Antibody Fv variants against a bacterial DUF433 domain-containing protein

The target was a bacterial DUF433 domain-containing protein with the sequence: MKVLHKTKHPYIVKVEGVCGGKPVVSGTRIPVWIIAGWLKQGYAPEQIKNEIYPTLSLAEIYHALSFYYENQEEIEQDIRYNNPSEEELARRARRWKKLSSLRSIDHEKGLP

The starting antibody Fv was: VH: QITLKESGPTLVKPTQTLTLTCTFSGFESIFLMRFISWIRQPPGKALEWLASIDFNDGKYYNPSLKSRLTVTKDTSKNQVVLTMTNMDPVDTATYYCARFDNDKFDYWGQGTLVTVSS VL: DIQMTQSPSSLSTSVGDRVTITCRASQDIENYLAWYQQKPGKAPKLLIYDADKLESGVASRFSGSGSGTDFTFTISSLQPEDVATYFCQQADEFPFTFGQGTKLEIK

The two are predicted to dock like this:
Amino acid sequence: MKVLHKTKHPYIVKVEGVCGGKPVVSGTRIPVWIIAGWLKQGYAPEQIKNEIYPTLSLAEIYHALSFYYENQEEIEQDIRYNNPSEEELARRARRWKKLSSLRSIDHEKGLP
Amino acid sequence: QITLKESGPTLVKPTQTLTLTCTFSGFESIFLMRFISWIRQPPGKALEWLASIDFNDGKYYNPSLKSRLTVTKDTSKNQVVLTMTNMDPVDTATYYCARFDNDKFDYWGQGTLVTVSS
Amino acid sequence: DIQMTQSPSSLSTSVGDRVTITCRASQDIENYLAWYQQKPGKAPKLLIYDADKLESGVASRFSGSGSGTDFTFTISSLQPEDVATYFCQQADEFPFTFGQGTKLEIK
Repeated sequence: MKVLHKTKHPYIVKVEGVCGGKPVVSGTRIPVWIIAGWLKQGYAPEQIKNEIYPTLSLAEIYHALSFYYENQEEIEQDIRYNNPSEEELARRARRWKKLSSLRSIDHEKGLP
Repeated sequence: QITLKESGPTLVKPTQTLTLTCTFSGFESIFLMRFISWIRQPPGKALEWLASIDFNDGKYYNPSLKSRLTVTKDTSKNQVVLTMTNMDPVDTATYYCARFDNDKFDYWGQGTLVTVSS
Repeated sequence: DIQMTQSPSSLSTSVGDRVTITCRASQDIENYLAWYQQKPGKAPKLLIYDADKLESGVASRFSGSGSGTDFTFTISSLQPEDVATYFCQQADEFPFTFGQGTKLEIK
């Protein structure tokens, strides 16, 4: 994949073909607007890591939030464009907590 | 225009590995509780969920088939690939790629019939 | 694994009739149940989700009800184009499981 733009934030990039070129956490397809959306629902950064995006570091999450605060108009527009209501986000989080319990750990795949 | 389309072989010999590719468009795969899934249907029988892959490459497998299945995602190509090892004639089915979004399979590919025979 | 049992397995009735299909889950799945229509040689089509919510673009003659373990799917007035197999699917937990289907025919 080709990086469209690096940003001032070391973990935040824009990549061709990733989320329409919107700001994402580098090396992932997780856009800043989703992380900001969870914060607006009252999730602390530690909760975002532990309950939603366990593969992100706290540093990555805090850089995404720093980008959000520095670019609020852009990121708020991205949130509105994707149109997730507060109720929808809360439901997705609750359902994720239940369903992700069966998430595969690579070393256990393929064993009886 | 949300679409999913399955591609791969339609005839496989017993013991061979099946590889199917789902190419999707019209939506972002990177949203919480959005999974790209593989579901099969033997002729005249019920649908059976095989595997799903989540927004951040988390993988979910039907426990009865887990040892035979691998699912991967190439987000740069909007593709999800299923491999199923050690195919047997009982695995003859139509294989569907479907989007599971917020507790429902709302979009399905047309399906591809895979026949396993000598 | 959650087993989904549909009744009846097949049904033959007349245009204009009310059609009722039931689905029973082997454990409480709250309202996490969907109904699909499948015509021969075609992919399934989502009709109802969350037990009683109509998918966008689906005709209002289709409806669903129930919670917990017992669910009902209804076609208020059968149309010729409704000849298909109908099945439920629980979305409460992995592995997602489907009912065996109800084949609907017109007399």

All structures and binding changes reported here came from computational prediction, and none was measured.

The first mutant combined L to E at heavy position 32 with Y to L at light position 32 (each chain numbered sequentially). Heavy L32 had packed against target W38, I52, R92 and W96, while light Y32 had hydrogen-bonded to target R94 and touched R95. Predicted affinity fell, and the starting design remained the template. The mutant could not be placed reliably; a charge in a largely hydrophobic pocket was a plausible cause, although the two mutations were not separated.

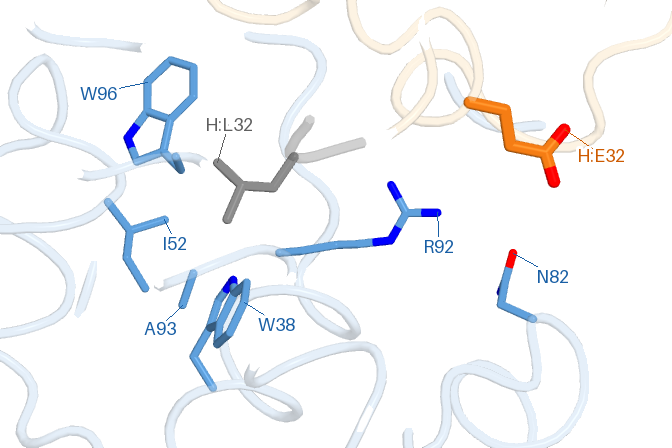
L to E at heavy position 32, overlaid on the template pose near target W38, I52 and W96, with the old side chain gray, the new one orange and target residues blue. Each close-up shows one of several predicted models, with close polar atoms joined by dashes; the description keeps to bonds found in a majority of the models.

Next came F to W at heavy position 31 and M to E at heavy position 33. The phenylalanine had touched target W33, and the methionine target R92, R95, W96 and L99. Predicted binding was essentially unchanged, so the template was kept. Heavy W31 additionally reached target I34, P84, L89 and R92, while heavy E33 formed a salt bridge with target R95 but left R92 and W96. Gains and losses may have cancelled.

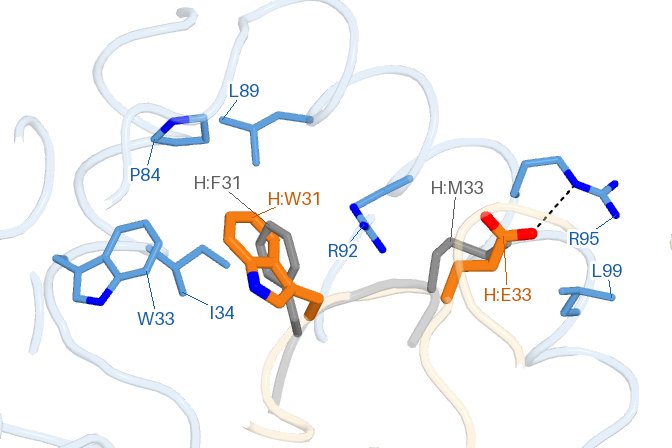
F to W at heavy position 31 and M to E at heavy position 33, with target W33, R92 and R95.

F to H at heavy position 55 was paired with E to T at light position 93. Heavy F55 had rested on target Y53 and W96, whereas light E93 had only grazed target K98 and L99. This mutant was a better predicted binder and became the template. Heavy H55 kept both aromatic contacts and added a hydrogen bond to the backbone of target I52. Light T93 stayed peripheral, making the histidine the likelier contributor.

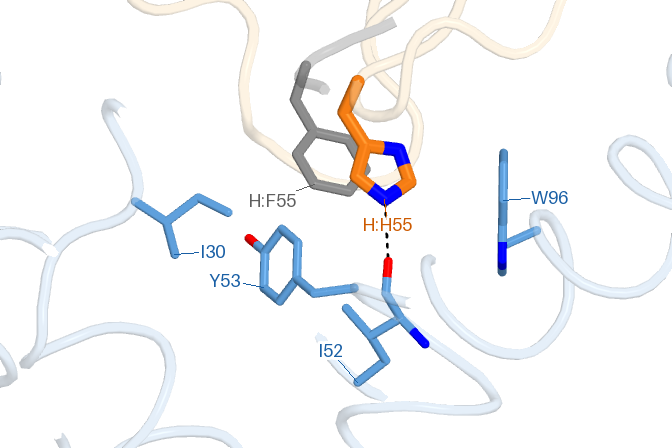
F to H at heavy position 55, with target I52, Y53 and W96.

The new template received E to F at heavy position 28 and F to Q at light position 96. Heavy E28 had formed a salt bridge with target R29 and a hydrogen bond to the C19 backbone; light F96 had made marginal contact with target L99. The predicted effect was strongly negative, and both were discarded. No dependable pose emerged, but phenylalanine can make neither of the glutamate's polar interactions, which may have contributed.

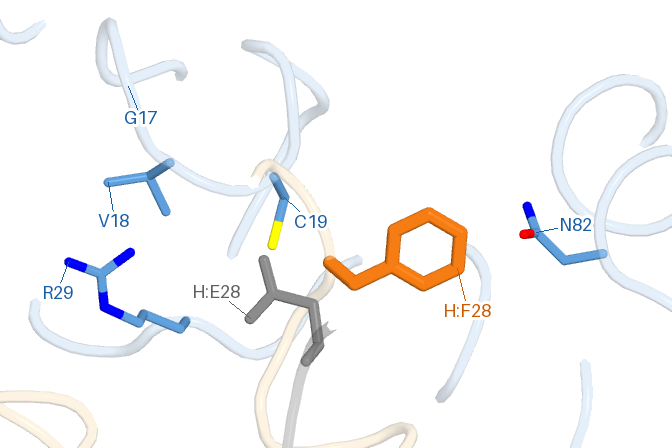
E to F at heavy position 28, with target C19 and R29.

Another mutant carried M to L at heavy position 33 and F to P at heavy position 35. Both original residues had contacted target W96 and L99, and the methionine also R92 and R95. Predicted affinity dropped sharply, leaving the template in place. The binding geometry was uncertain. Proline may have distorted the backbone, or branched leucine may have fitted the target helix less well than flexible methionine.

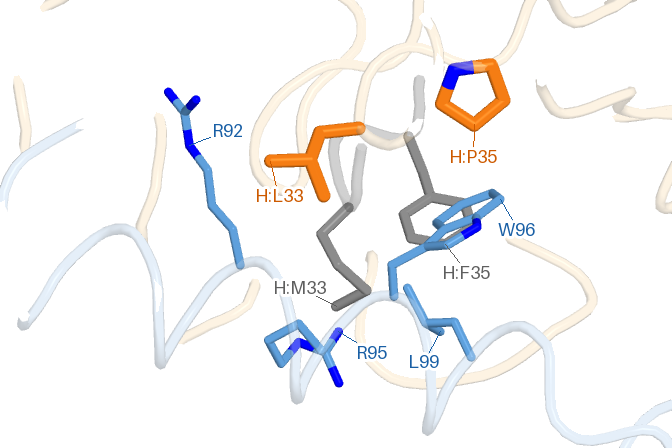
M to L at heavy position 33 and F to P at heavy position 35, with target R95, W96 and L99.

F to V at heavy position 35 was then combined with D to V at heavy position 54. Both replaced side chains had lain against target W96, with the phenylalanine also reaching L99. The mutant was expected to be a much weaker binder and was dropped. Its orientation on the target was unresolved. As in the preceding mutant, loss of the ring beside target W96 was a possible cause, though neither isolated it.

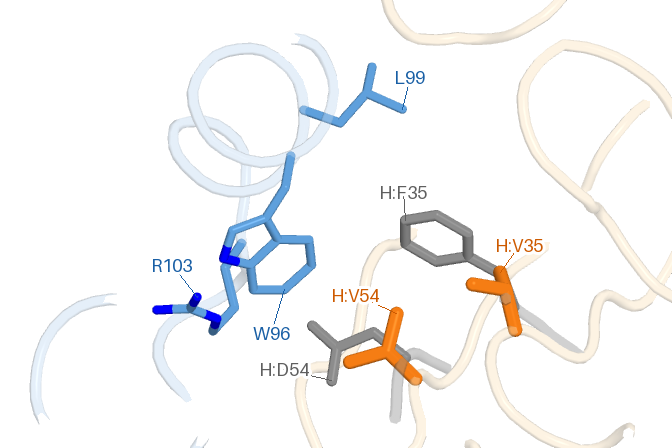
F to V at heavy position 35 and D to V at heavy position 54, overlaid on the template pose near target W96, L99 and R103.

A single mutation, Y to W at heavy position 60, replaced a ring that had packed against target S100, L102 and R103. The result was a poorer predicted binder, so tyrosine stayed. Tryptophan gave up target S100 for W96 and L99, including a hydrogen bond to the L99 backbone, while heavy N102 lost its hydrogen bond to target R92. The larger ring perhaps made its new contacts at the expense of the fit elsewhere.

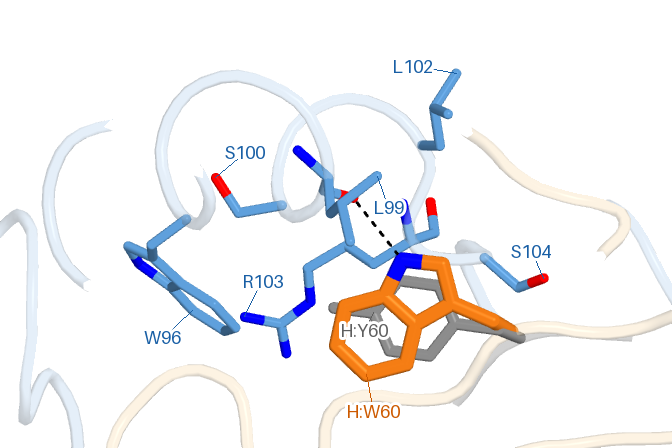
Y to W at heavy position 60, with target W96, L99, L102 and R103.

S to L at heavy position 29 altered a CDR-H1 residue with no persistent target contact. Predicted affinity rose, and the mutation was carried forward. Leucine made no steady contact either, but neighbouring heavy I30 moved from target R29 and I30 to P31 and I34, and heavy F31 gained target P84. Heavy N102 lost its hydrogen bond to target R92. The benefit was probably indirect, arising from how the loop sat.

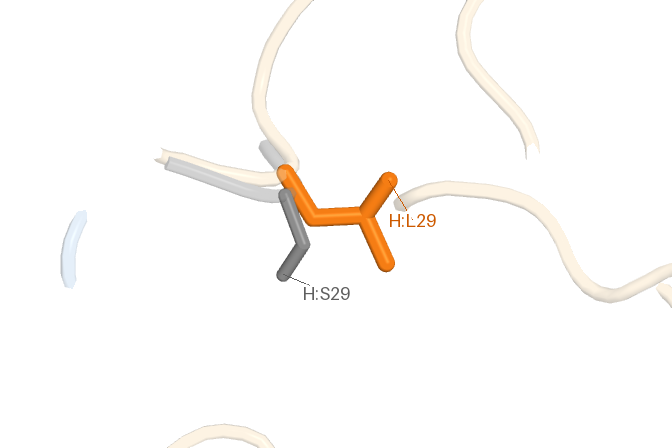
S to L at heavy position 29, with no target residue near enough to draw.

The following mutant joined Y to D at heavy position 60 with D to T at light position 50. The tyrosine had covered target S100, L102 and R103, and light D50 had paired with target R91. The predicted effect was negative, and neither was retained. Heavy D60 formed a salt bridge with target R103 but touched nothing else, the bridge to target R91 disappeared, and heavy K59 and Y61 lost target S104. The added charge pairing apparently could not offset these losses.

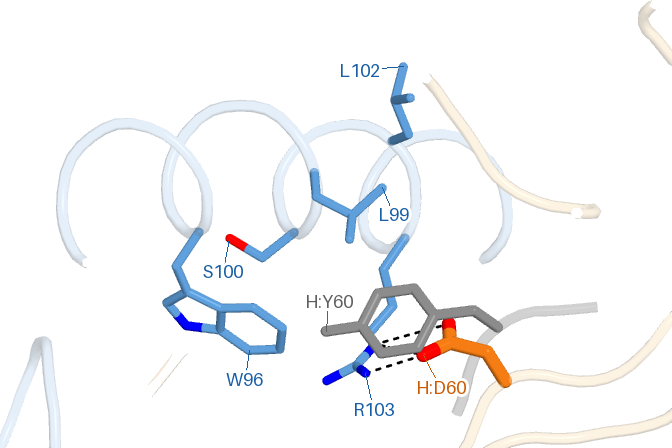
Y to D at heavy position 60, with target S100, L102 and R103.

L to W at heavy position 32 was tested with K to V at heavy position 59. The leucine had sat among target W38, I52, R92, A93 and W96, and the lysine had shared a backbone hydrogen bond with target S104. Weaker binding was predicted, and the template stood. These contacts all survived, and heavy W32 also reached target Y43, so the contacts did not explain the decline.

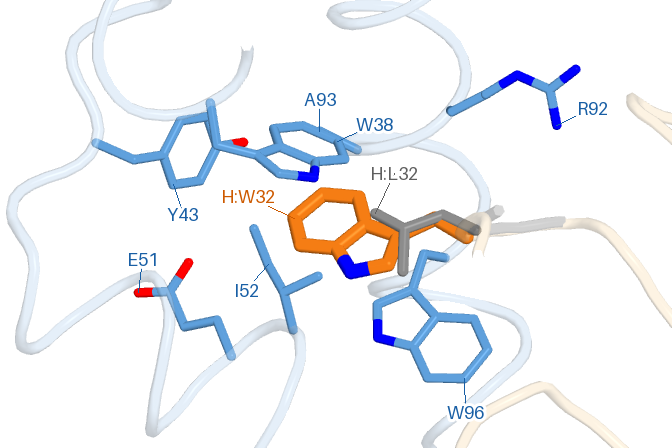
L to W at heavy position 32, with target W38, Y43, I52 and W96.

Two acidic residues were then replaced, by D to N at heavy position 101 and D to S at light position 92. Heavy D101 had formed a salt bridge with target R92, and light D92 with target R95 and K98. Predicted affinity fell, and both aspartates were kept. The bridges vanished, although light S92 preserved a backbone hydrogen bond to target R95, and heavy L32 lost its hold on target R92. Poorer charge complementarity with this basic helix was the likely reason.

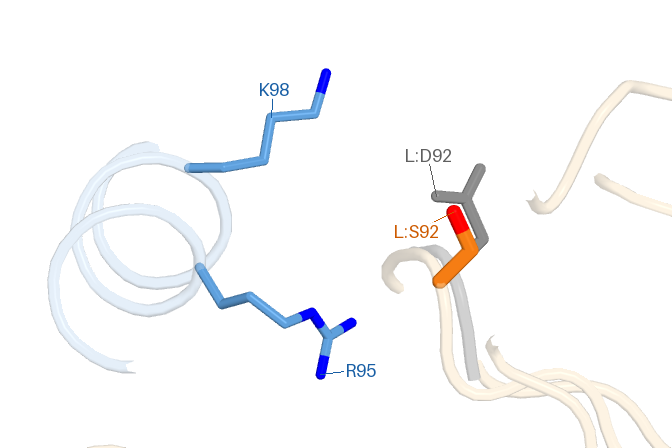
D to S at light position 92, with target R95 and K98.

E to L at heavy position 28 was made alone, changing the residue that had engaged target C19 and R29. This mutant was a poorer predicted binder and was set aside. Leucine still touched both partners, but without the hydrogen bond or salt bridge. The carboxylate therefore appeared to supply something that packing alone could not.

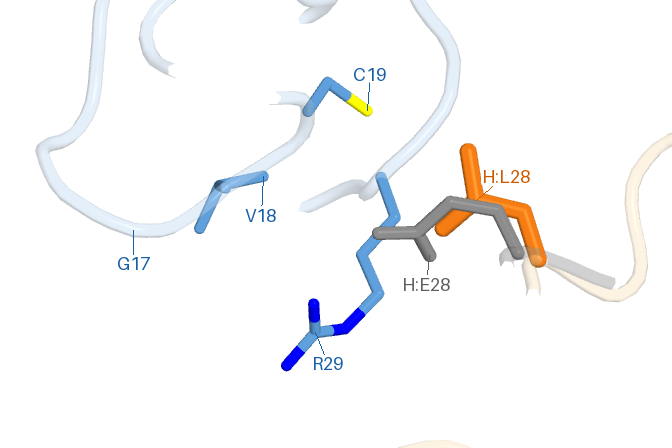
E to L at heavy position 28, with target C19 and R29.

Y to I at heavy position 60 was accompanied by A to Q at light position 91. The tyrosine had contacted target S100, L102 and R103, and the alanine backbone had hydrogen-bonded to target R95. The pair had a negative predicted effect and was not adopted. Light Q91 kept its bond, but heavy I60 reached only target R103, and heavy K59 and Y61 again lost target S104. Tyrosine may have helped seat this stretch of CDR-H2.

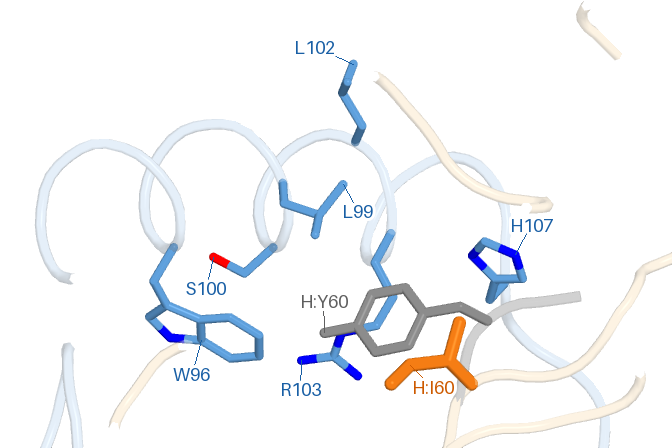
Y to I at heavy position 60, with target S100, L102 and R103.

D to Q at heavy position 101 changed only the salt-bridge partner of target R92. The mutant was expected to bind more weakly, and the template was unchanged. Glutamine found no stable contact, heavy L32 lost its backbone hydrogen bond to target R92, and heavy F31 left target P84. Asparagine had been accompanied by the same losses, suggesting that the negative charge held the target arginine in position for CDR-H1.

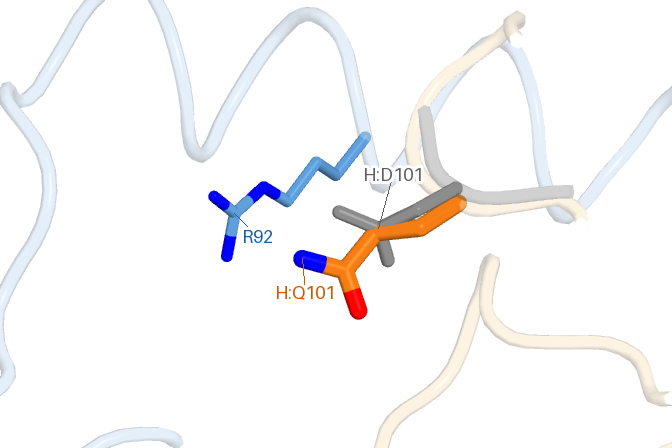
D to Q at heavy position 101, with target R92.

F to Q at heavy position 31 was combined with D to S at heavy position 103. The phenylalanine had packed against target W33, I34 and P84, and the aspartate had formed salt bridges with target R91 and R95. The predicted effect was positive, and this mutant became the template. Heavy Q31 hydrogen-bonded to target N83 and lay against R92, while heavy S103 scarcely reached the target. Heavy N102 gained a backbone hydrogen bond to target R95, which lost its bridge to light D92. The new hydrogen bonds may have outweighed the lost bridges, but neither mutation could be credited alone.

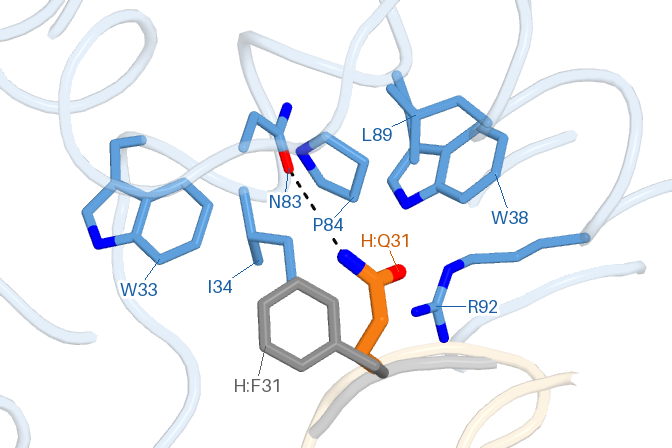
F to Q at heavy position 31, with target W33, N83, P84 and R92.

H to F at heavy position 55 restored the starting residue where histidine had touched target Y53 and W96 and bonded to the I52 backbone. Predicted affinity fell steeply, so histidine was retained. Phenylalanine packed against all three residues but could not form the hydrogen bond. This isolated change supported the view that the site favored a ring with a polar group.

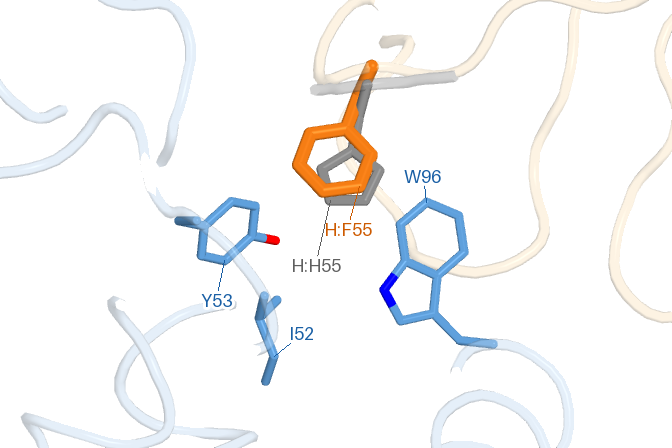
H to F at heavy position 55, with target I52, Y53 and W96.

E to Y at heavy position 28 was paired with Y to V at heavy position 60. The glutamate had engaged target C19 and R29, and the tyrosine target S100, L102 and R103. The mutant was a far poorer predicted binder and was rejected. No trustworthy complex was obtained, but removing both the charge and the ring probably compounded the penalties seen earlier at these positions.

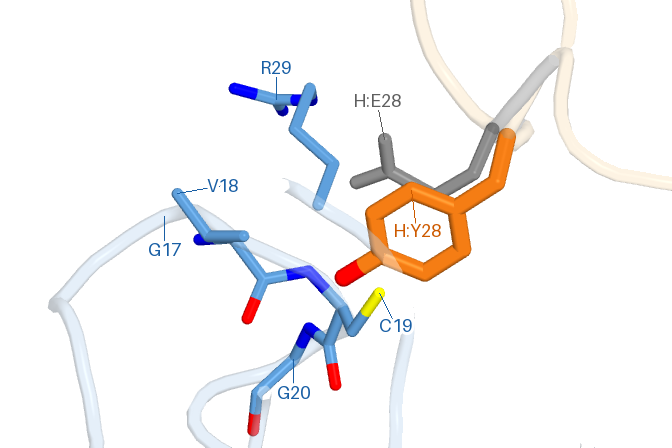
E to Y at heavy position 28, overlaid on the template pose near target C19 and R29.

The best design carried S to L at heavy position 29, F to Q at heavy position 31, F to H at heavy position 55, D to S at heavy position 103 and E to T at light position 93. It was a far better predicted binder than the start, with a confidently modelled interface. Its sequence was: VH: QITLKESGPTLVKPTQTLTLTCTFSGFELIQLMRFISWIRQPPGKALEWLASIDHNDGKYYNPSLKSRLTVTKDTSKNQVVLTMTNMDPVDTATYYCARFDNSKFDYWGQGTLVTVSS VL: DIQMTQSPSSLSTSVGDRVTITCRASQDIENYLAWYQQKPGKAPKLLIYDADKLESGVASRFSGSGSGTDFTFTISSLQPEDVATYFCQQADTFPFTFGQGTKLEIK

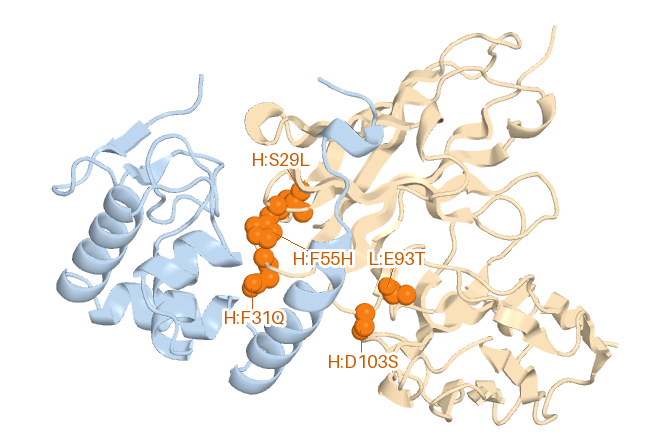
The final complex, with the target pale blue, the binder pale orange and side chains differing from the start as orange spheres.

Overall, the predictions favored a hydrophobic core surrounded by well-placed polar groups. Heavy L32, M33 and F35 gathered around target W96, and light F94 and F96 covered target L99. Single mutations supported an acid at heavy 28 for target R29, an acid at heavy 101 for target R92, a hydrogen-bonding histidine at heavy 55, tyrosine at heavy 60 and leucine at heavy 29, just outside the interface. Paired mutations gave less certain support for glutamine at heavy 31 with serine at heavy 103, and for acids at light 50 and 92 facing target R91 and K98. The predictions disfavored neutralizing heavy 28 or 101 and replacing heavy Y60, as well as mutants that removed the heavy F35 ring or put a charged or bulkier residue at heavy 32. Larger aromatic side chains added contacts without improving predicted binding, and not every salt bridge needed to be kept.